# Mutational analysis of a minibinder against a DUF6292 family protein

The target was a DUF6292 family protein from Actinokineospora.

Target sequence: MVRRRGPARRSGAGPLTAARRVVVSSDVNARGEPVRLVAALETYVHQVAVLIGVPVEAVAHEVTDTATAYVGLAERLPDLPAGDLMLVWDERLGWYIGVEPHGSVISYLGGHVVPTPAEVARFVADVIAGHHLSEAGTVTPLPDRQALAARMVAVSS

Starting binder sequence: MSEEEREEVIERYERHKKKFEELIEKIIEAAEEGDERELRSLLRAARRMGEIIEKLLRKLAEQ

Structure prediction before any mutation:
């Protein structure tokens, strides 16, 4: 097997001292750093993947001008047998399931932009079972990315 | 693109490249075990990760 197996204690082996500490100039109190969206999103989407029975390696995420995450679903819909399903989180749209290759959205979860992982897992199960292919319109966005990250941490316990 | 932006793109590329290598190892394991459902999930992710990596490389090439 391989010595590079496992996350190799990546950031866990990071600076235990203040070296490499990058203090984000947000309104962080003296004890804390701002909750970074990229790390919070990873943890949150990994918990979703675990609940739906998808390996965490089948998750991709990116925080750039837009924050998104992707979970590779194994299932297909009986009436769309040639279409691969994709589970996507988008910071403006929330969770949705779409069909590749053209990316048409089959269903939006709706409601909170960052629901609990269990709510997302139920959404996936419902769509795969053929229940409620709906377009629920837009979610109410949170005020900023710090609020998104804090919510992700809160629901990922 | 600025020097700072270029370094960020390189850092993101290296991070995704490392995750892609781990993903490939997992795909091989799933194939060896005959776990078709897991393999399907992983292959979908490989397509997406490849798209991410390609975009990062294109940004670097535009300089």
């Amino acid at each position: 097997m391989v010595r590079r197996r496992g996350p190799a204690r990546r950031s866990g082996a990071g600076p235990l001292t203040a070296a490499r500490r990058v203090v984000v100039s947000s309104d962080v109190n003296a004890r804390g750093e701002p909750v970074r969206l990229v790390a919070a999103l990873e943890t949150y989407v990994h918990q979703v993947a675990v609940l739906i029975g998808v390996p965490v390696e089948a998750v991709a995420h990116e925080v750039t001008d837009t924050a998104t995450a992707y979970v590779g679903l194994a299932e297909r819909l009986p009436d769309l047998p040639a279409g691969d399903l994709m589970l996507v989180w988008d910071e403006r749209l929330g969770w949705y399931i779409g069909v590749e290759p053209h990316g048409s959205v089959i269903s939006y979860l709706g409601g909170h932009v960052v629901p609990t992982p269990a709510e997302v897992a139920r959404f996936v199960a419902d769509v795969i079972a053929g229940h409620h292919l709906s377009e629920a319109g837009t979610v109410t966005p949170l005020p900023d990315r710090q609020a998104l990250a804090a919510r992700m941490v809160a629901v990922s316990s | 693109m600025s020097e700072e932006e270029r370094e960020e793109v390189i850092e993101r590329y290296e991070r995704h490249k490392k995750k892609f290598e781990e993903l490939i190892e997992k795909i091989i394991e799933a194939a060896e075990e005959g776990d078709e459902r897991e393999l399907r999930s992983l292959l979908r992710a490989a397509r997406r990760m490849g798209e991410i990596i390609e975009k990062l490389l294109r940004k670097l090439a535009e300089q």

All structures and effects on binding described here were computed predictions, not laboratory measurements.

## Round 1: R40K

R40K changed an arginine on binder helix 2 that lay against target A74 and hydrogen-bonded to its backbone. The mutation left predicted binding essentially where it was and was not kept. Lysine retained the packing without the hydrogen bond, while binder R44 began bonding to that backbone, perhaps compensating.

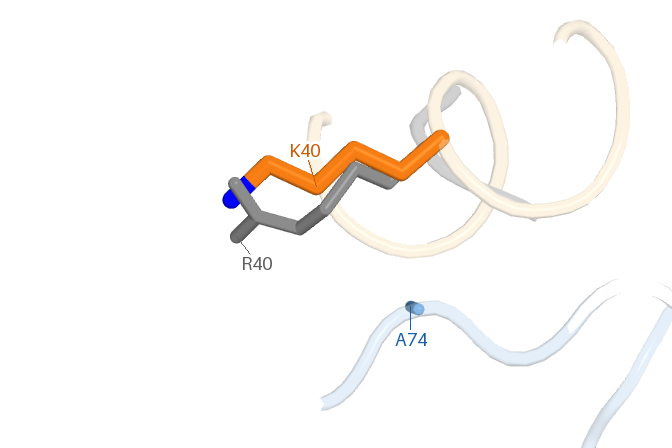
R40K beside target A74, with the old side chain gray, the new one orange and target residues blue. In every panel, a dashed line is a polar contact in that particular model; a bond that most other predictions lack is treated as absent in the text.

## Round 2: K26Y

K26Y replaced a helix 1 lysine resting on target E57. After the mutation, predicted affinity was about level with the running best, which stayed unchanged. Tyrosine met target P101 in a different binding pose that offered no apparent advantage.

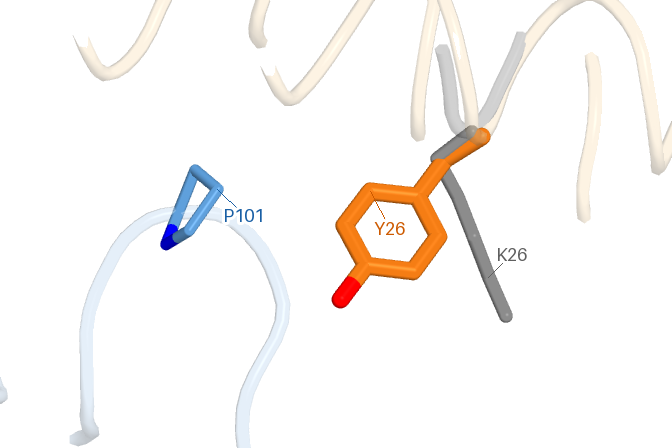
K26Y near target P101, with the old binder laid onto the new pose.

## Round 3: R40V

R40V again replaced the arginine that packed and hydrogen-bonded at target A74. Predicted binding deteriorated, and the mutation was dropped. Valine still touched A74, but the binder shifted. Because lysine had lost the same hydrogen bond harmlessly, valine's short, beta-branched shape, which suits helices poorly, was the likelier cause.

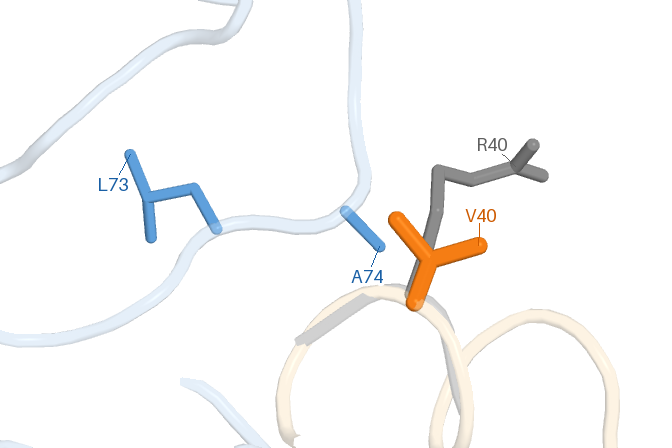
R40V beside target L73 and A74.

## Round 4: R48K

R48K altered a helix 2 arginine lying against target Y70. According to the prediction, this variant bound better than the running best, which it replaced. Lysine also packed against Y70, so the contacts did not explain the gain.

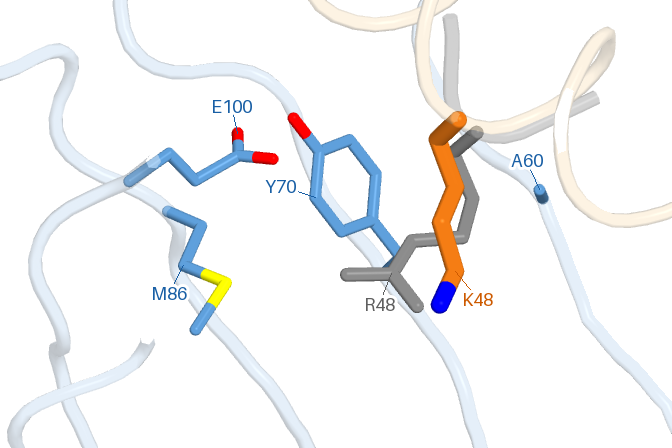
R48K among target A60, Y70, M86 and E100.

## Round 5: R40L, A45G and M49I

R40L, A45G and M49I changed helix 2 residues that contacted target A74, A58 and A60, respectively. The variant outperformed the running best in modelled binding, and all three mutations were carried forward.

L40 kept the packing at A74, while G45 and I49 only grazed the target. Binder K19 gained a hydrogen bond to the target V56 backbone and contact with E57, although binder L42 left target A58. Less bulk at position 45 may have let the helices settle differently, but no mutation was tested alone.

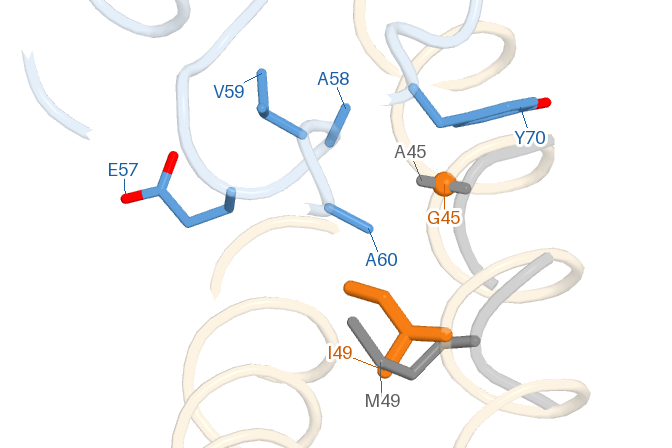
A45G and M49I facing target E57, A58, V59, A60 and Y70.

## Round 6: E4S, G45A and K48R

E4S changed a helix 1 residue with no stable target contact. G45A and K48R reverted a glycine that grazed target A58 and Y70 and a lysine that lay against Y70. Together they pushed predicted binding downward and were rejected.

A45 and R48 resumed their original contacts, and binder K19 lost its bond to target V56. This agreed with rounds 4 and 5, without isolating a cause.

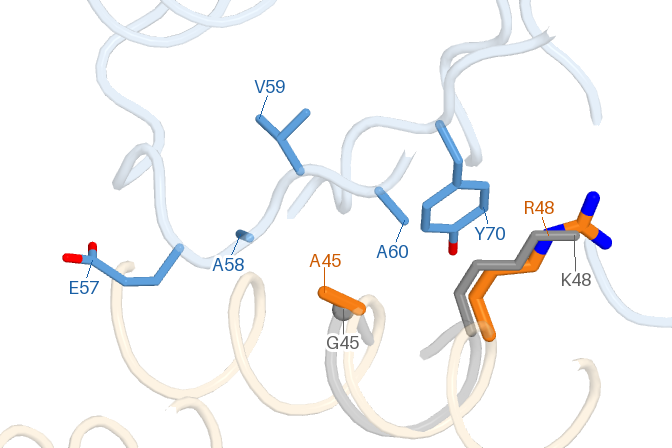
K48R and G45A near target E57, A58, V59, A60 and Y70.

## Round 7: E51Q

E51Q neutralized a helix 2 glutamate that had no lasting partner on the target. After this mutation, the binder showed a large loss of predicted affinity, so E51 stayed. Glutamine brushed target A60 and H61 in a different pose. The charge may have helped orient the binder, though no direct contact accounted for the loss.

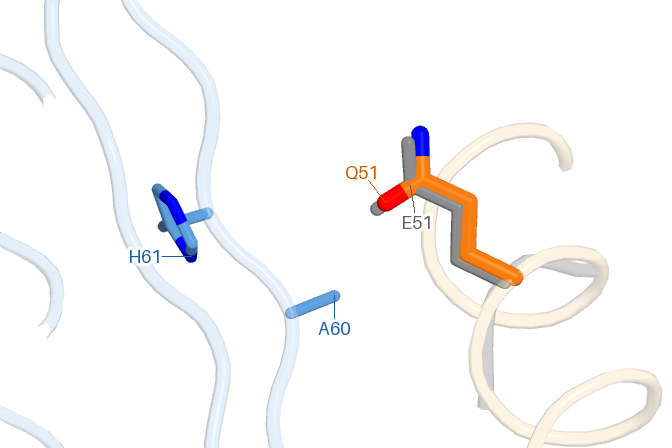
E51Q near target A60 and H61, with the old binder laid onto the new pose.

## Round 8: E7Y and K48H

E7Y changed a helix 1 residue outside the interface, and K48H replaced the lysine against target Y70. Predicted binding held roughly steady, and neither was kept. Y7 found no stable partner, while H48 maintained the contact with Y70, suggesting that a ring could also serve there.

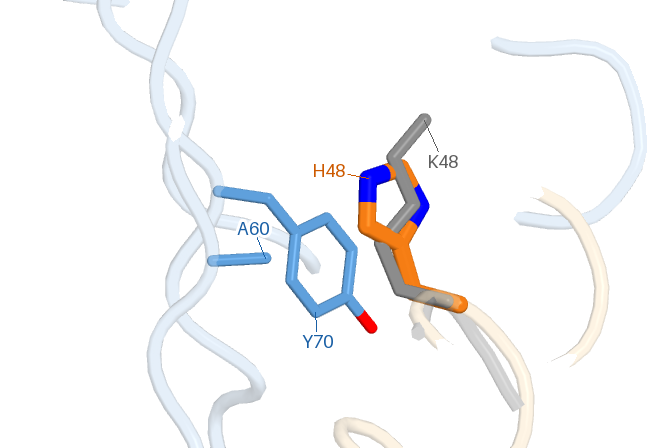
K48H beside target A60 and Y70.

## Round 9: E4S and H16Q

E4S, away from the target, accompanied H16Q, which replaced a helix 1 histidine packed against and hydrogen-bonded to target E62. According to the prediction, the variant bound far worse than the running best, and it was discarded. The binder changed pose, leaving Q16 only skimming target Y70. Loss of the histidine's contacts was a plausible cause, although E4S may have contributed.

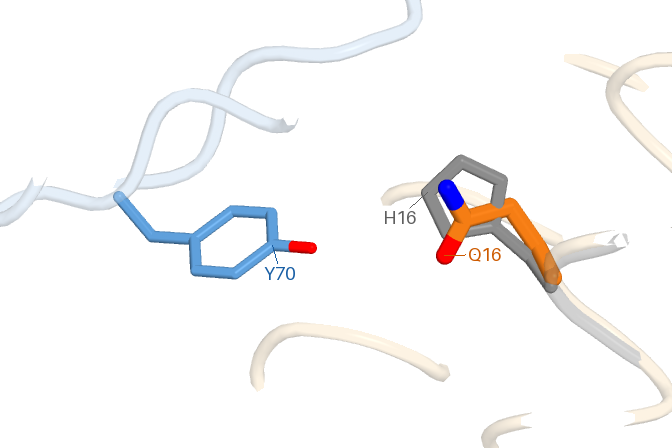
H16Q near target Y70, with the old binder laid onto the new pose.

## Round 10: R12N and R44M

R12N and R44M removed two arginines. R12, on helix 1, formed a salt bridge with target E62. R44, on helix 2, formed one with target D84 and hydrogen-bonded to Y70 and L73, despite the like charge of R76 nearby. The variant greatly underperformed the running best in modelled binding and was rejected.

In its altered pose, N12 lay against target P55 and M44 grazed E62. Neutral side chains could not form the salt bridges, which had probably helped position both helices.

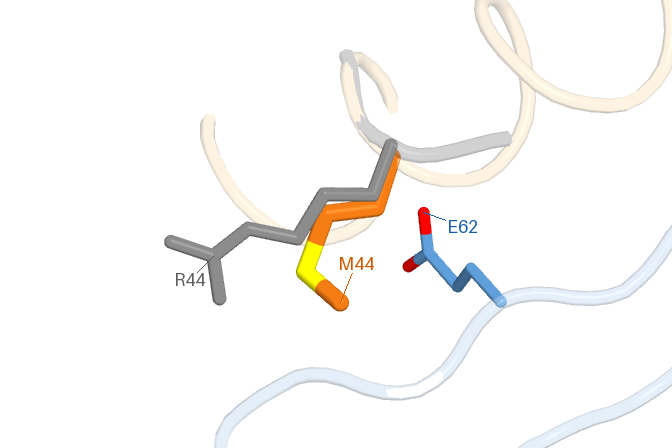
R44M near target E62, with the old binder laid onto the new pose.

## Round 11: H16N

H16N replaced only the histidine that bonded to target E62. It drove predicted binding downward, and histidine was retained. As in round 9, the pose changed and the amide made slight contact with target Y70. Since both amides can hydrogen-bond, the shape of the histidine ring may have mattered beyond its polarity.

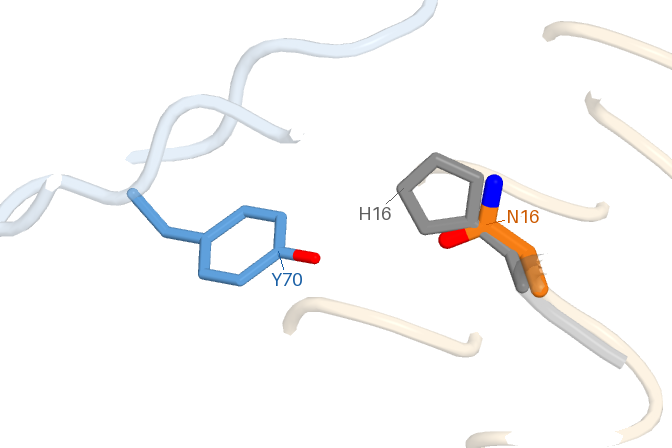
H16N near target Y70, with the old binder laid onto the new pose.

## Round 12: E7Q and K48W

E7Q changed a glutamate without a stable target contact, and K48W replaced the lysine against target Y70. Afterward, predicted affinity was near parity with the running best, and neither mutation was adopted. Q7 stayed unengaged, W48 lay against Y70, and binder R15 gained a hydrogen bond to the target H61 backbone. Position 48 apparently tolerated considerable bulk.

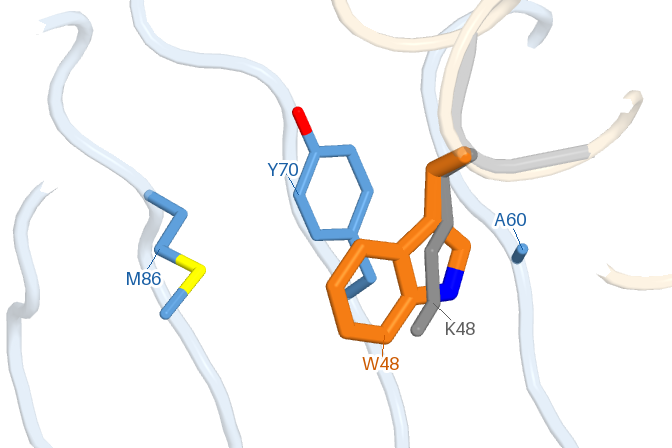
K48W among target A60, Y70 and M86.

## Round 13: E11A and R37W

E11A altered a helix 1 residue outside the interface. R37W replaced a helix 2 arginine that hydrogen-bonded to the backbone of target I52 and G53, lay against A74 and formed a salt bridge with E75. Predicted binding deteriorated sharply, and both were dropped.

The pose changed, and neither new residue held a target contact. Tryptophan lacks arginine's charge and multiple hydrogen-bond donors, so it probably could not anchor this end of the helix.

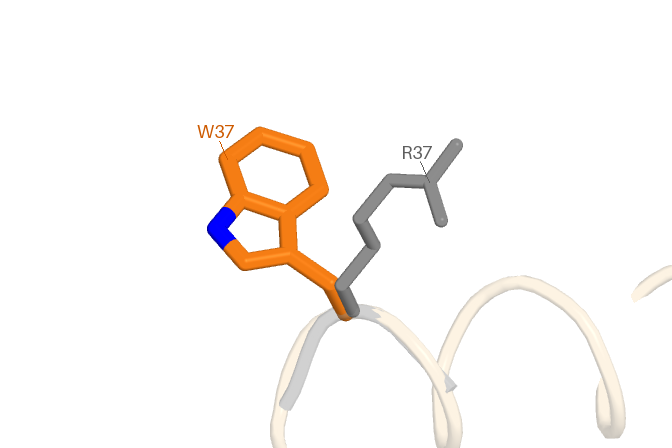
R37W, with the old binder laid onto the new pose and no target residue close enough to draw.

## Round 14: E8Q

E8Q neutralized a helix 1 glutamate that made no persistent target contact. According to the prediction, the variant bound far worse than the running best, so E8 remained. Glutamine likewise had no partner, yet the pose changed. The contacts left this result unexplained.

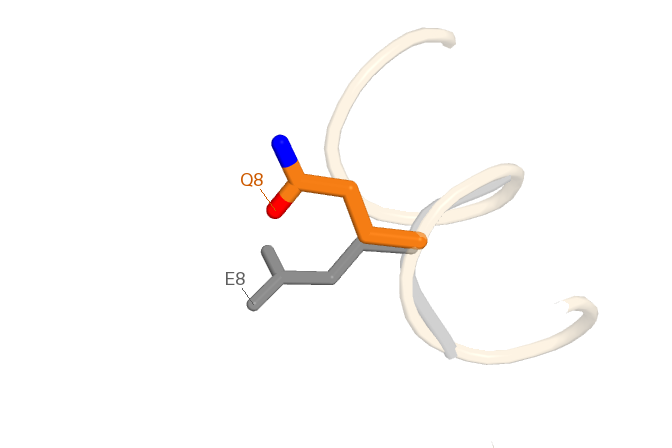
E8Q, with the old binder laid onto the new pose and no target residue close enough to draw.

## Round 15: E38A and L56N

On helix 2, E38A shortened a glutamate lying against target P55, and L56N replaced a leucine with no stable target contact. The variant outperformed the running best in predicted binding and succeeded it.

A38 still met P55, and N56 brushed target E62. Binder K48 gained packing with target M86 and a salt bridge with E100, and binder L42 regained target A58. Hydrogen bonds from binder H16 to E62 and from binder R44 to Y70 were lost. Removing a charge beside proline and placing an amide near glutamate may each have helped.

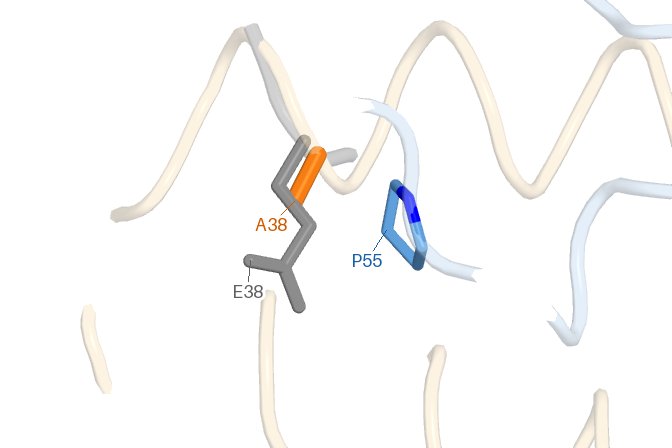
E38A beside target P55.

## Round 16: R15F and L23A

On helix 1, R15F replaced an arginine that grazed target V38 and H61, and L23A shortened a leucine against target E57. The pair pushed predicted binding upward and was carried forward. F15 packed against H61, while A23 kept only slight contact with E57. The new aromatic packing was a plausible source of the gain, though less hydrophobic bulk beside E57 could also have helped.

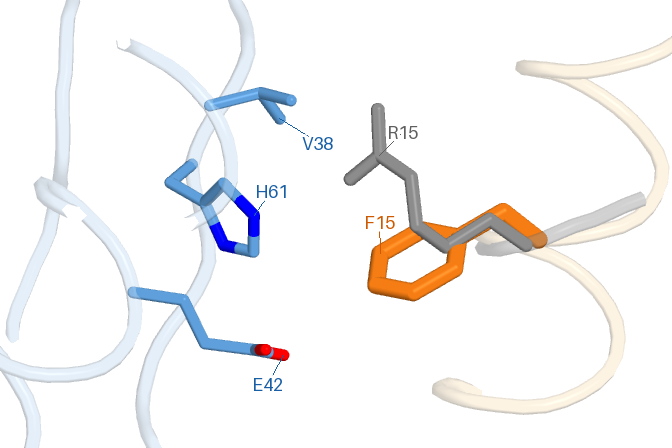
R15F near target V38, E42 and H61.

## Round 17: R37W and S41F

R37W again removed the arginine engaging target I52, G53, A74 and E75, while S41F replaced a helix 2 serine hydrogen-bonded to the backbone of target G72 and A74. After these mutations, the binder showed a large loss of predicted affinity, and neither was kept.

W37 lay against target A74 and E75, and F41 against V54, P55, L73 and A74. Binder R44 also lost its bond to A74. Aromatic packing apparently could not replace this polar network.

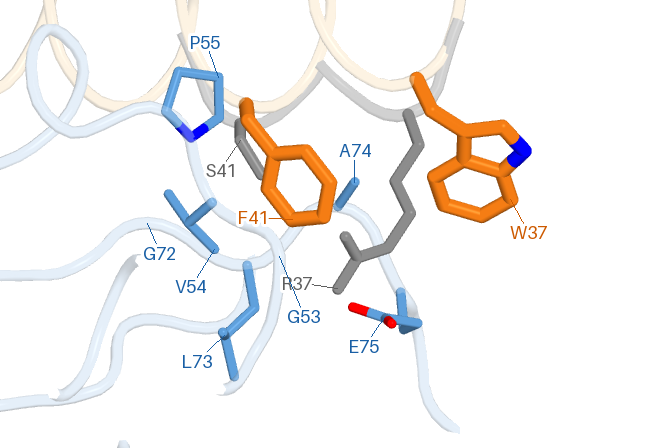
S41F and R37W among target G53, V54, P55, G72, L73, A74 and E75.

## Round 18: E22D, A38L and L42K

E22D, on helix 1, and A38L changed residues lightly touching target E57 and P55, respectively. L42K replaced a helix 2 leucine against target P55, E57 and A58. Predicted binding deteriorated greatly, and the running best stood.

D22 lost contact, L38 packed against P55, and K42 kept P55 and E57 but not A58. Binder R37 lost its backbone hydrogen bonds and its packing at target A74. Bulk at position 38 or charge at 42 may have dislodged that arginine.

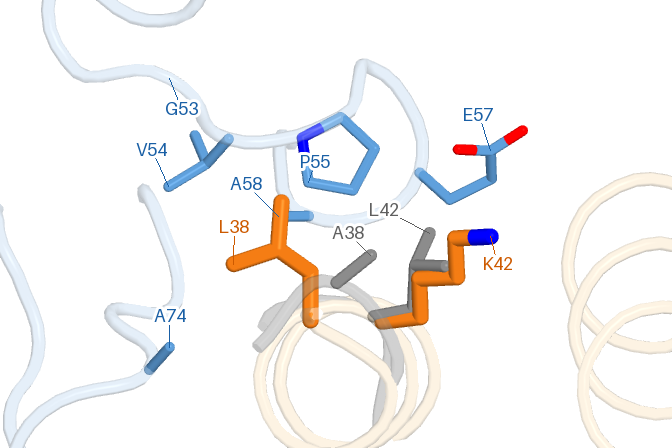
L42K and A38L among target G53, V54, P55, E57, A58 and A74.

## The final design and the target's preferences

The best design emerged from round 16 and carried R15F, L23A, E38A, R40L, A45G, R48K, M49I and L56N. It was predicted to bind far better than the start, with a confidently modelled interface.

Final binder sequence: MSEEEREEVIERYEFHKKKFEEAIEKIIEAAEEGDERALLSLLRGARKIGEIIEKNLRKLAEQ

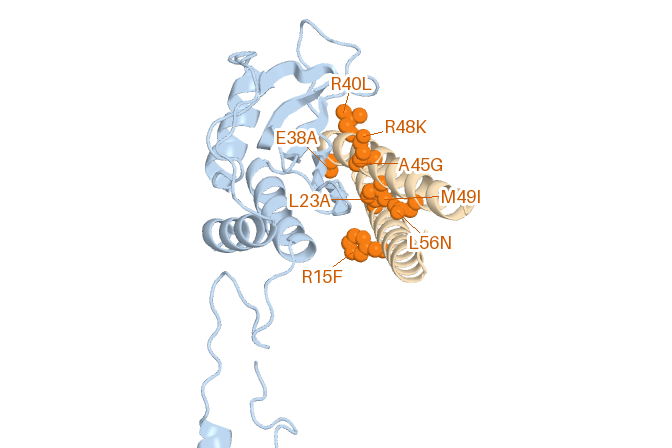
The final complex, with the target pale blue, the binder pale orange and side chains that differ from the start as orange spheres.

The predictions favored polar anchors directed at the target's backbone and acidic side chains. On helix 2, binder R37 engaged target I52, G53 and E75, the small hydroxyl of S41 bonded to G72 and A74, and R44 and R47 paired with D84. Target E62 drew on binder R12, K55 and N56, while binder H16 and K19 bonded to the strand backbone at H61 and V59.

Around these anchors, the favored design packed F15 against target H61, L40 against A74, and L42 against P55, E57 and A58. It had small residues at 23, 38 and 45, although these choices were tested only in combination. At binder position 48, lysine was preferred to arginine and ultimately reached target Y70, M86 and E100, while aromatic rings appeared tolerated.

The predictions disfavored valine at binder position 40, amides at 16, and combinations that removed the arginines at 12 and 44, put aromatics at 37 and 41, or joined bulk at 38 with charge at 42. They also favored keeping binder E8 and E51 charged, even though neither formed a stable bond to the target.